The target is an ArsR family regulatory protein from Thermoleophilum album: MSFSTEVRAVFLHGLADPSRLALVEQLADGSRRVSDLVDATGLTQSNVSRHLSCLWDCGLVERERHGREIHYRLVDGLDAVLSAVDSVLERTADRIMACPRYGALAARREAA

The starting antibody Fv, with heavy chain (HC) and light chain (LC) each numbered sequentially, is: VH: EVQLEQSGAELMKPGASVKISCKATGYTSTFFDMEWIKQRPGHSLEWIGEINLFDGDTYYNEKVKGKVTFTADASSNTAYMQLSSLTSEDSAVYYCARGYERDEYWGQGTTLTVSS VL: DIELTQSPATLSVTPGDSVSLSCRASQSVQDLLHWYQQKSHESPRLLIKYASTLASGIPSRFSGSGSGTDFTLSINSVETEDFGVYFCQQGLQPPVTFGGGTKLDIK

Predicted complex (target, then binder):
Amino acid sequence: MSFSTEVRAVFLHGLADPSRLALVEQLADGSRRVSDLVDATGLTQSNVSRHLSCLWDCGLVERERHGREIHYRLVDGLDAVLSAVDSVLERTADRIMACPRYGALAARREAA
Amino acid sequence: EVQLEQSGAELMKPGASVKISCKATGYTSTFFDMEWIKQRPGHSLEWIGEINLFDGDTYYNEKVKGKVTFTADASSNTAYMQLSSLTSEDSAVYYCARGYERDEYWGQGTTLTVSS
Amino acid sequence: DIELTQSPATLSVTPGDSVSLSCRASQSVQDLLHWYQQKSHESPRLLIKYASTLASGIPSRFSGSGSGTDFTLSINSVETEDFGVYFCQQGLQPPVTFGGGTKLDIK
Repeated sequence: MSFSTEVRAVFLHGLADPSRLALVEQLADGSRRVSDLVDATGLTQSNVSRHLSCLWDCGLVERERHGREIHYRLVDGLDAVLSAVDSVLERTADRIMACPRYGALAARREAA
Repeated sequence: EVQLEQSGAELMKPGASVKISCKATGYTSTFFDMEWIKQRPGHSLEWIGEINLFDGDTYYNEKVKGKVTFTADASSNTAYMQLSSLTSEDSAVYYCARGYERDEYWGQGTTLTVSS
Repeated sequence: DIELTQSPATLSVTPGDSVSLSCRASQSVQDLLHWYQQKSHESPRLLIKYASTLASGIPSRFSGSGSGTDFTLSINSVETEDFGVYFCQQGLQPPVTFGGGTKLDIK
């Protein structure tokens, strides 16, 4: 079964934000509270909450109540997406970082 | 040890623009958010918004839309806040703040006075 | 916007007294409520994070409690360095908002 190009593009666009992706990476290791994510990423609590709401609205994270706390976890399969990205990056990372079209984050860091 | 050093006090005329800086030292990464907070004399704290120094992503309080612009220079780990079309309501102390390794750090504050 | 209402506005006490400061949110902020202390001519200082966790270097006479909409900051045996203004802050949803503050004065 395959999904439309539009659906795949929207999905990948949702993960392309560096702050949102950093949260996804932290959650790949297990469920986390907002405070754990703030401590691990250097993002503000409000920024973490905003990105988690975005991930929740898109169905990419789940909320679990553990006593009086809310814990977030990745939906099943999203950690495998990260692994698949890494498999491709094993062969392409240097070219991607040097890419004049797609290396915008690297170019931004160098220009700054 | 992380420190946030803000630029000095500013005395400005109505209608002008001003740019306040906040430099972060004592750390190893530019992937973090910097917040900006306003406090008028005798008033509570008002959140202005935040900027990520790594990619320049910004989020503003809707109340300051069109008044405030955040920028960052990742190479010097410095965040900037520009206020435009200044009025007396912009007279306040402005703080930058950030979290790092379970702690929170605040700049010393920058006093802006707008008078004719 | 989530409104935070602090009470009382001013609290006059003698050193050695124990006090409680209230913060009420207009809607649930879970446990994502933080407390700050601000002394005259100083930057705010984080005291309590996530309703009940003491920030680094804060004396154990400070404690926080509550969740959802009702929160309390408690100070056991107030010391002279504790006088100042106390603010609560929520970050659950933008814009980040602060309470109006409770001024803790010497009687």

Every structure and binding outcome here is a computed prediction, untested by experiment.

How does HC D57R + HC Y59H + LC G91I stack up against the starting design? Behind it in predicted binding. Originally, HC D57 sits near the target's like-charged D17, HC Y59 rests on its R50, and LC G91 makes a backbone hydrogen bond with its Q45. Arginine should relieve the repulsion, but the variant has no reliable pose, so we cannot see what goes astray.

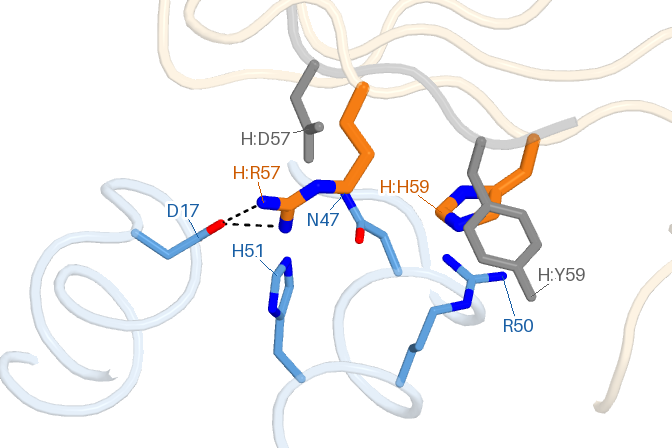
HC D57R and HC Y59H near target D17 and R50, with old side chains gray, new ones orange and target residues blue. Only one of the repeated predictions is pictured each time, with dashes for its possible hydrogen bonds; the discussion ignores those that don't recur across predictions.

Is HC D33Y + HC D55E + LC P94Y worth making? Probably not; binding is predicted to fall sharply. HC D55 and LC P94 only graze the target, but HC D33, in CDR-H1, lies against its L43 and T44 and hydrogen-bonds to its N47 and the backbones of G42 and T44. No dependable pose emerges, though a bulky ring plausibly fits that polar network poorly.

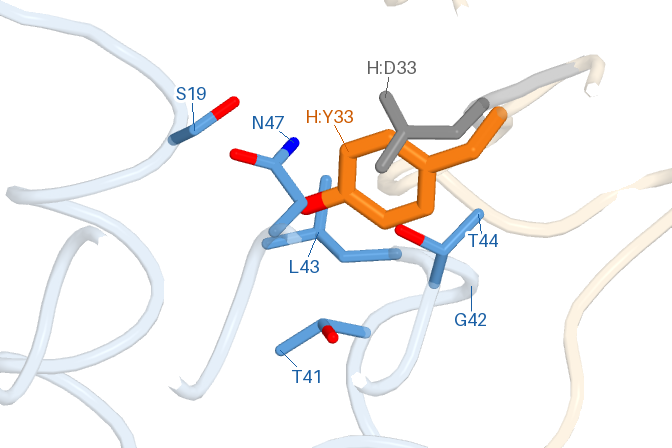
HC D33Y, laid onto the earlier design's pose, beside target G42, L43, T44 and N47.

Say we engineer in HC Y59D + HC R102N + LC Y50H: gain, loss or no real change? A large predicted loss. The two tyrosines lie against the target's R50 and S35, while HC R102, in CDR-H3, forms a salt bridge with its D39. The new placement is uncertain, but giving up two broad rings and a charge pair together may be too costly.

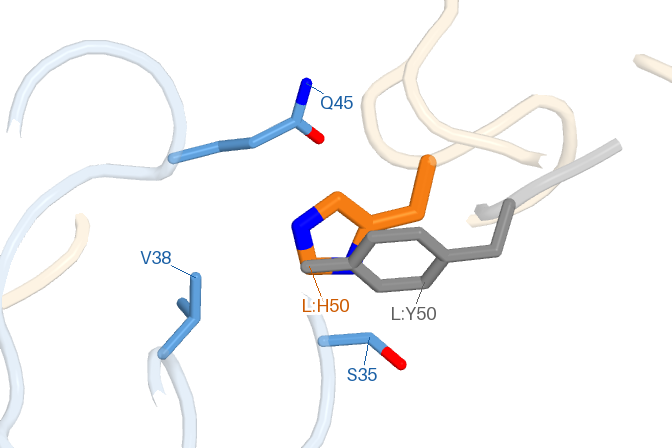
LC Y50H with target S35, V38 and Q45.

Where does HC D55S + HC Y59W + LC G91H stand against the running best? Far behind, by prediction. Serine shortens a marginal contact, tryptophan enlarges the ring facing the target's R50, and histidine adds bulk where CDR-L3 meets its Q45. Crowding is conceivable, but there is no trustworthy pose to check.

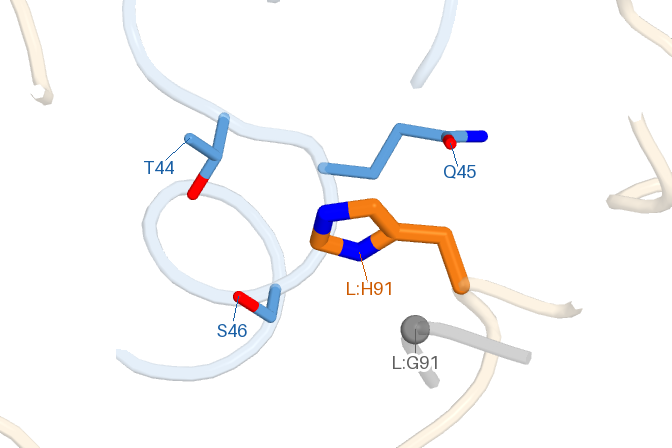
LC G91H with target T44, Q45 and S46.

Would HC F32Y + HC G99N + LC S52D pay off? Probably, yes; a gain in binding is predicted. HC G99 merely brushes the target's G42, whereas asparagine reaches its V38 and hydrogen-bonds to the backbone of its L43. A short amide suits an exposed backbone, which may explain the gain, though no replacement is tested alone. HC Y32 keeps the contact with target G42, LC D52 finds no steady partner, and LC Y50 now also meets target Q45. All three replacements carry forward.

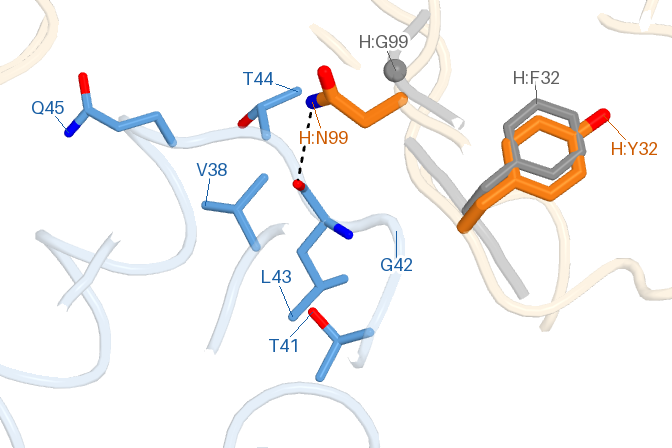
HC G99N and HC F32Y with target V38, G42 and L43.

Suppose we add LC Q30K + LC D31N + LC Y50F: which way does binding move? Steeply down, in the prediction. LC K30 loses a faint touch on the target's I70, and LC N31 still skims its E69. LC F50 keeps target S35 and Q45 and adds V38, which HC N99 loses. LC K49 even gains a salt bridge with target D39, so the contacts hardly explain the drop.

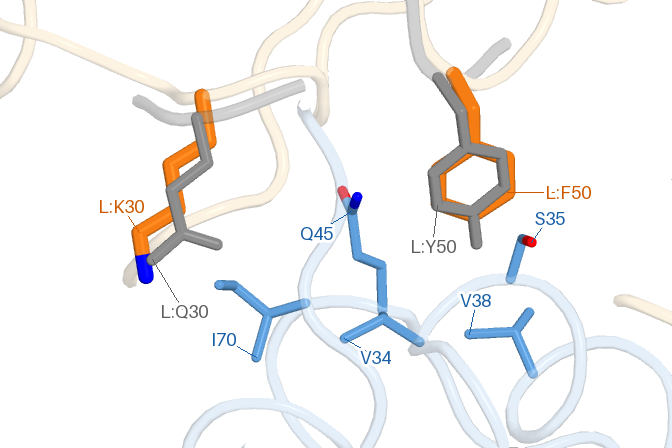
LC Y50F and LC Q30K with target S35, V38, Q45 and I70.

How does HC F31N + LC Y50L + LC G91S compare with the running best? It is predicted to trail badly. HC F31 covers a nonpolar patch formed by the target's P18, A22 and L43, which a small amide should cover less well. The LC replacements alter two contacts with target Q45. With no settled pose, these remain suspects only.

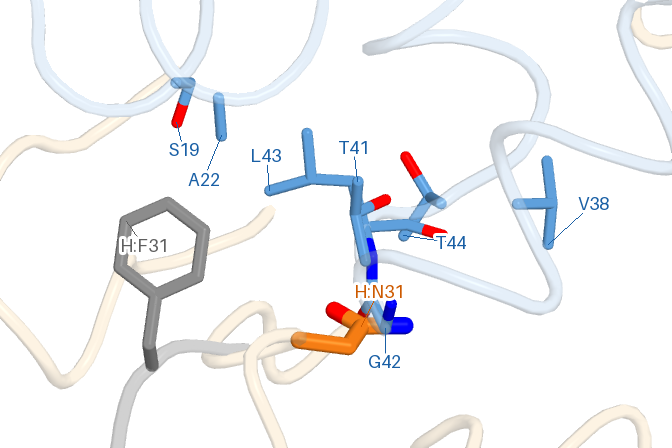
HC F31N, laid onto the earlier design's pose, near target A22 and L43.

Is HC F54G + HC E101G + HC R102K worth a try? Probably, yes; binding is expected to improve. HC F54, in CDR-H2, lies on the target's P18 and makes a backbone hydrogen bond with its R108; glycine keeps neither, and HC F31 slips off target A22 and L43. However, HC K102 forms a salt bridge with target D39, which the arginine only grazes in the running best, and HC E101G removes a negative charge nearby. LC D52 also pairs with target R68. Better charge matching may outweigh the lost packing, and this design becomes the running best.

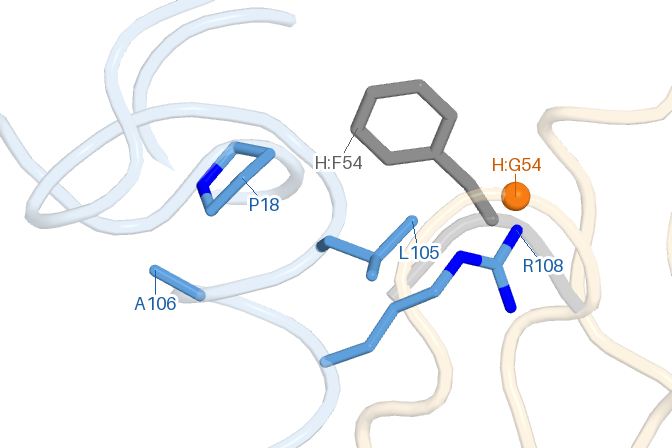
HC F54G with target P18 and R108.

What if we introduce HC G101N + LC Y50W + LC G91E? A heavy loss is predicted. HC G101 lies at the edge of the target's D39, and both LC positions meet its Q45. All three side chains grow, perhaps beyond the space available, but the model cannot place the variant with confidence.

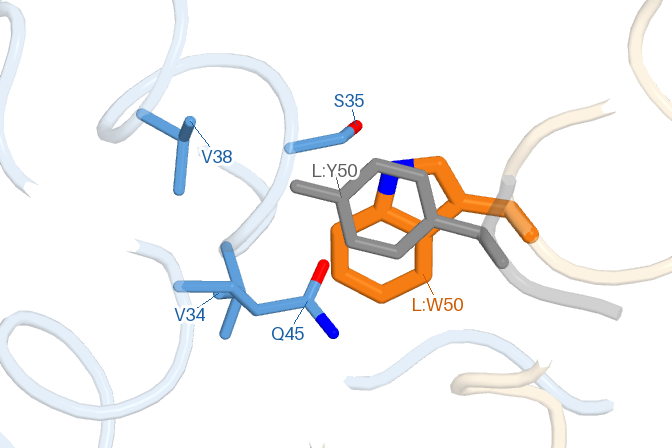
LC Y50W with target S35 and Q45.

How does HC D33F + HC D55Q + HC G56E measure up? Far below the running best in predicted binding. HC D55 now rests on the target's P18, and HC G56 skims its R108. No reliable pose shows their successors, but phenylalanine cannot supply the side-chain hydrogen bonds of HC D33, a likely cost.

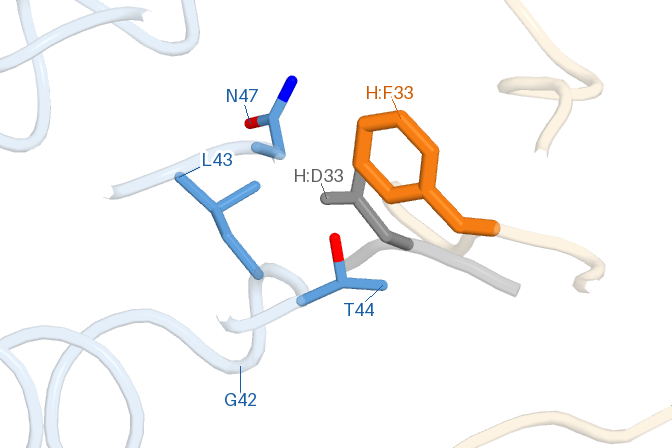
HC D33F with target G42, L43, T44 and N47.

Should we make HC T58I + HC Y59W + LC Y50N? Probably not; weaker binding is predicted. HC position 58 has no steady contact either way, and HC W59 still lies on the target's R50. LC N50 trades packing on target S35 and Q45 for a hydrogen bond to Q45. LC G91 switches its backbone bond from target Q45 to S46, and HC N99 loses its bond to L43, suggesting a less favorable seating.

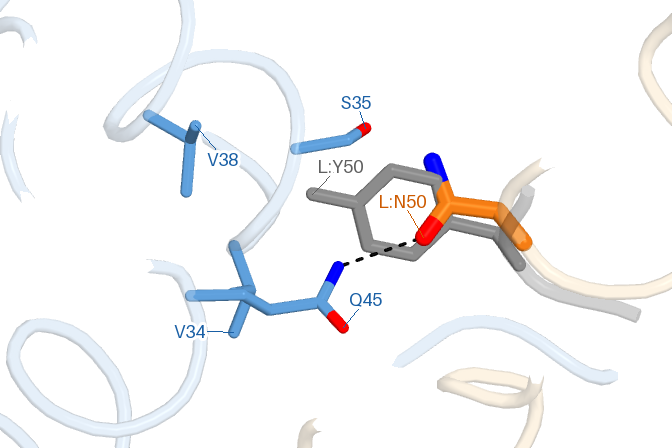
LC Y50N with target S35 and Q45.

Say we build HC F31I + HC Y32N + LC D31W: gain, loss or neither? A large computed loss. LC W31 turns a glancing contact into packing across the target's V34, R68, E69 and I70. But HC I31 leaves target P18 and S19, HC N32 scarcely reaches G42, and HC N99 loses both V38 and L43. New surface at the edge apparently cannot repay those HC losses.

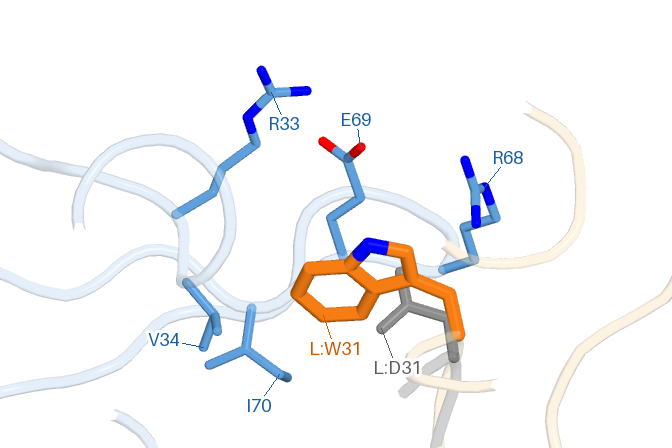
LC D31W with target V34, R68, E69 and I70.

How does HC G54Y + HC K102R + LC Q30F fare against the running best? It is predicted to fall far behind. HC Y54 gains the target's P18 and R109, LC F30 reaches its R65 and I70, and HC R102 keeps the salt bridge with its D39. Meanwhile, HC Y32 and HC D33 lose their hold on target G42, and HC D33 also leaves L43. The added rings may draw the binder off this loop.

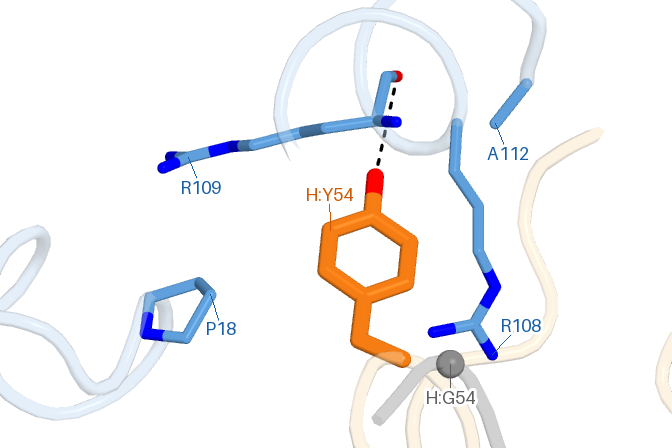
HC G54Y near target P18 and R109, with the old binder laid onto the new pose.

Is there a case for HC G54Y + HC N99Q + LC V96P? Probably not; predicted binding drops a long way. HC Y54 again meets the target's P18, and LC P96, like valine, just brushes its S46. HC Q99 keeps target V38 but hydrogen-bonds to D39 instead of the L43 backbone, perhaps because it is one carbon longer. LC L32 and LC Y50 also lose target V34 and Q45, respectively.

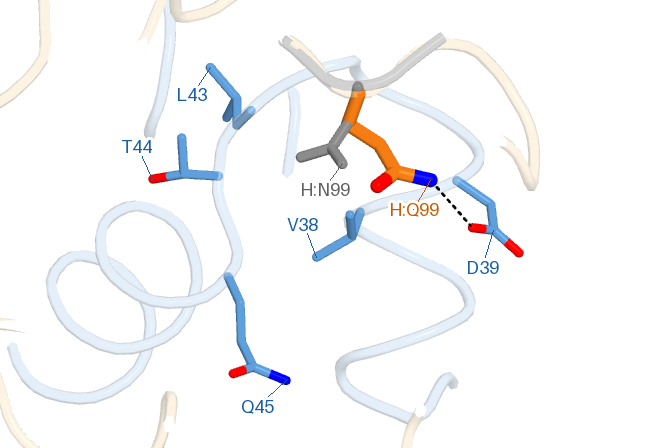
HC N99Q with target V38, D39 and L43.

Suppose we put in HC Y32W + HC Y59H + LC A51G: what happens to binding? A large loss is expected. HC H59 stays on the target's R50 and adds a hydrogen bond, while LC position 51 has no steady contact before or after. But HC W32 hardly reaches target G42, HC N99 loses V38, and LC Y50 loses Q45. These losses seem to matter more than the gains, even with HC E50 newly paired to target R50.

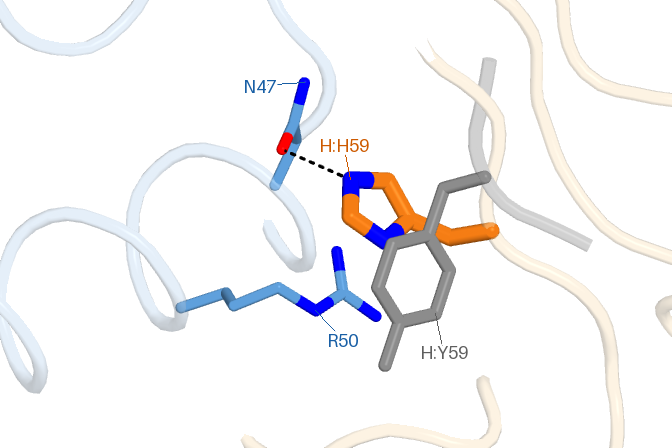
HC Y59H with target N47 and R50.

How does HC Y32F + HC D55S + HC G101R stack up? Roughly level with the running best in predicted binding. HC F32 still lies on the target's G42, HC S55 still meets its P18, and HC R101 only grazes its D39. The tyrosine hydroxyl and the aspartate charge therefore look dispensable in this combination. The running best stays.

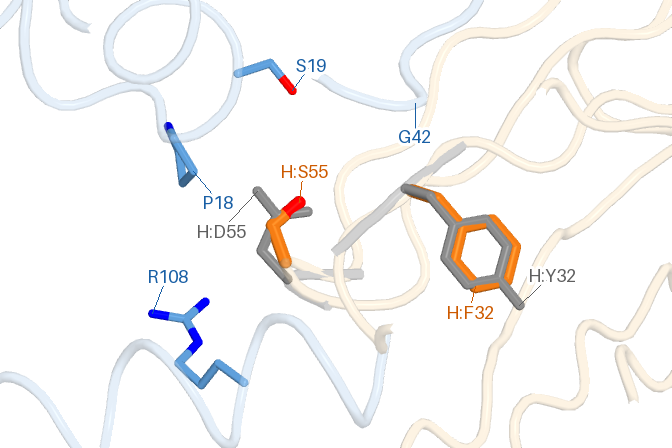
HC D55S and HC Y32F with target P18 and G42.

Would HC L53Y + LC D31K + LC L92R be worthwhile? Probably not; a steep decline in binding is predicted. HC Y53 gains only a faint touch on the target's R109. LC K31 turns a slight contact with its E69 into a salt bridge, but LC R92, replacing a leucine that skims its Q45 and S49, lands near its like-charged R63. LC D52 also loses target R68, so added positive charge may cost more than it earns here.

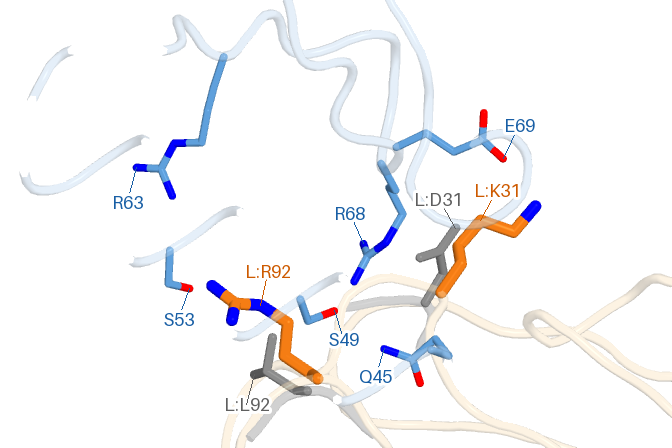
LC D31K and LC L92R with target R63, R68 and E69.

Say we engineer in HC Y32I + HC D33Y + HC E35H: better, worse or unchanged? Much worse, by prediction. These CDR-H1 positions hold the target's G42 to T44 loop, with HC E35 against T44. As with the other aromatic replacements of HC D33, no credible pose appears, consistent with a need for its compact carboxylate.

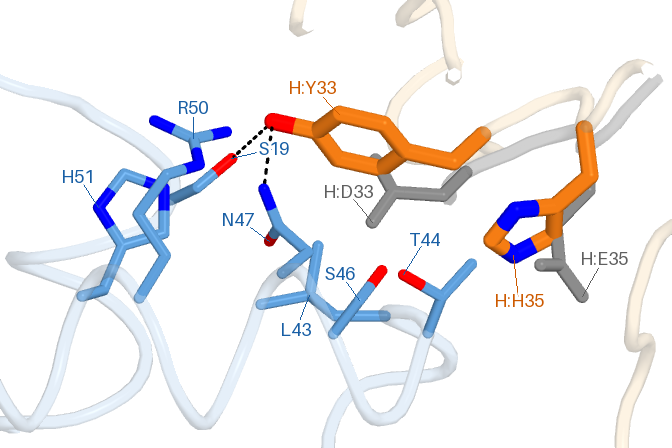
HC D33Y and HC E35H with target L43, T44 and N47.

The best design overall carries HC F32Y + HC F54G + HC G99N + HC E101G + HC R102K + LC S52D. It is predicted to bind far better than the start, with moderate confidence in its interface.

Its sequence is: VH: EVQLEQSGAELMKPGASVKISCKATGYTSTFYDMEWIKQRPGHSLEWIGEINLGDGDTYYNEKVKGKVTFTADASSNTAYMQLSSLTSEDSAVYYCARNYGKDEYWGQGTTLTVSS VL: DIELTQSPATLSVTPGDSVSLSCRASQSVQDLLHWYQQKSHESPRLLIKYADTLASGIPSRFSGSGSGTDFTLSINSVETEDFGVYFCQQGLQPPVTFGGGTKLDIK

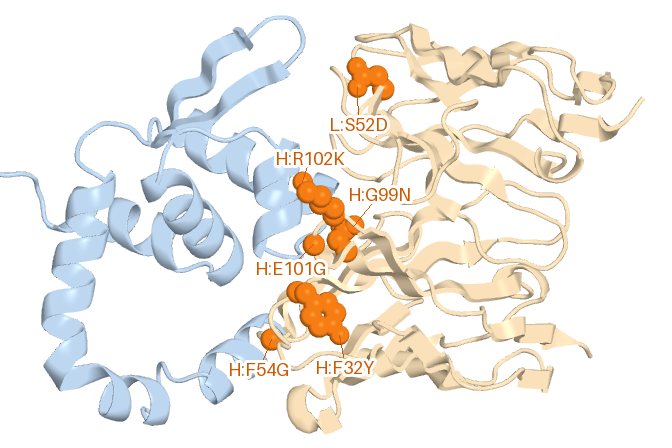
The whole final complex, with the target pale blue, the binder pale orange and side chains that differ from the start as orange spheres.

So what does this target want? The predictions favor a close hold on its G42 to T44 loop and the neighboring helices: aspartate at HC 33 and asparagine at HC 99 for hydrogen bonds, phenylalanine or tyrosine at HC 32, and HC E35 and HC E50 against target T44. They favor HC F31 on target P18, HC Y59 on R50, and LC L32, LC H34, LC Y50 and LC G91 around Q45. Charges are best matched, as with HC K102 to target D39 and LC D52 to R68.

Since the replacements come in groups, the cautions are inferences. The predictions argue against rings at HC 33 or HC 54, any side chain tried at LC 91, replacing LC Y50, and positive charge near target R63. Above all, they disfavor extra contacts at the rim that come at the expense of the central loop.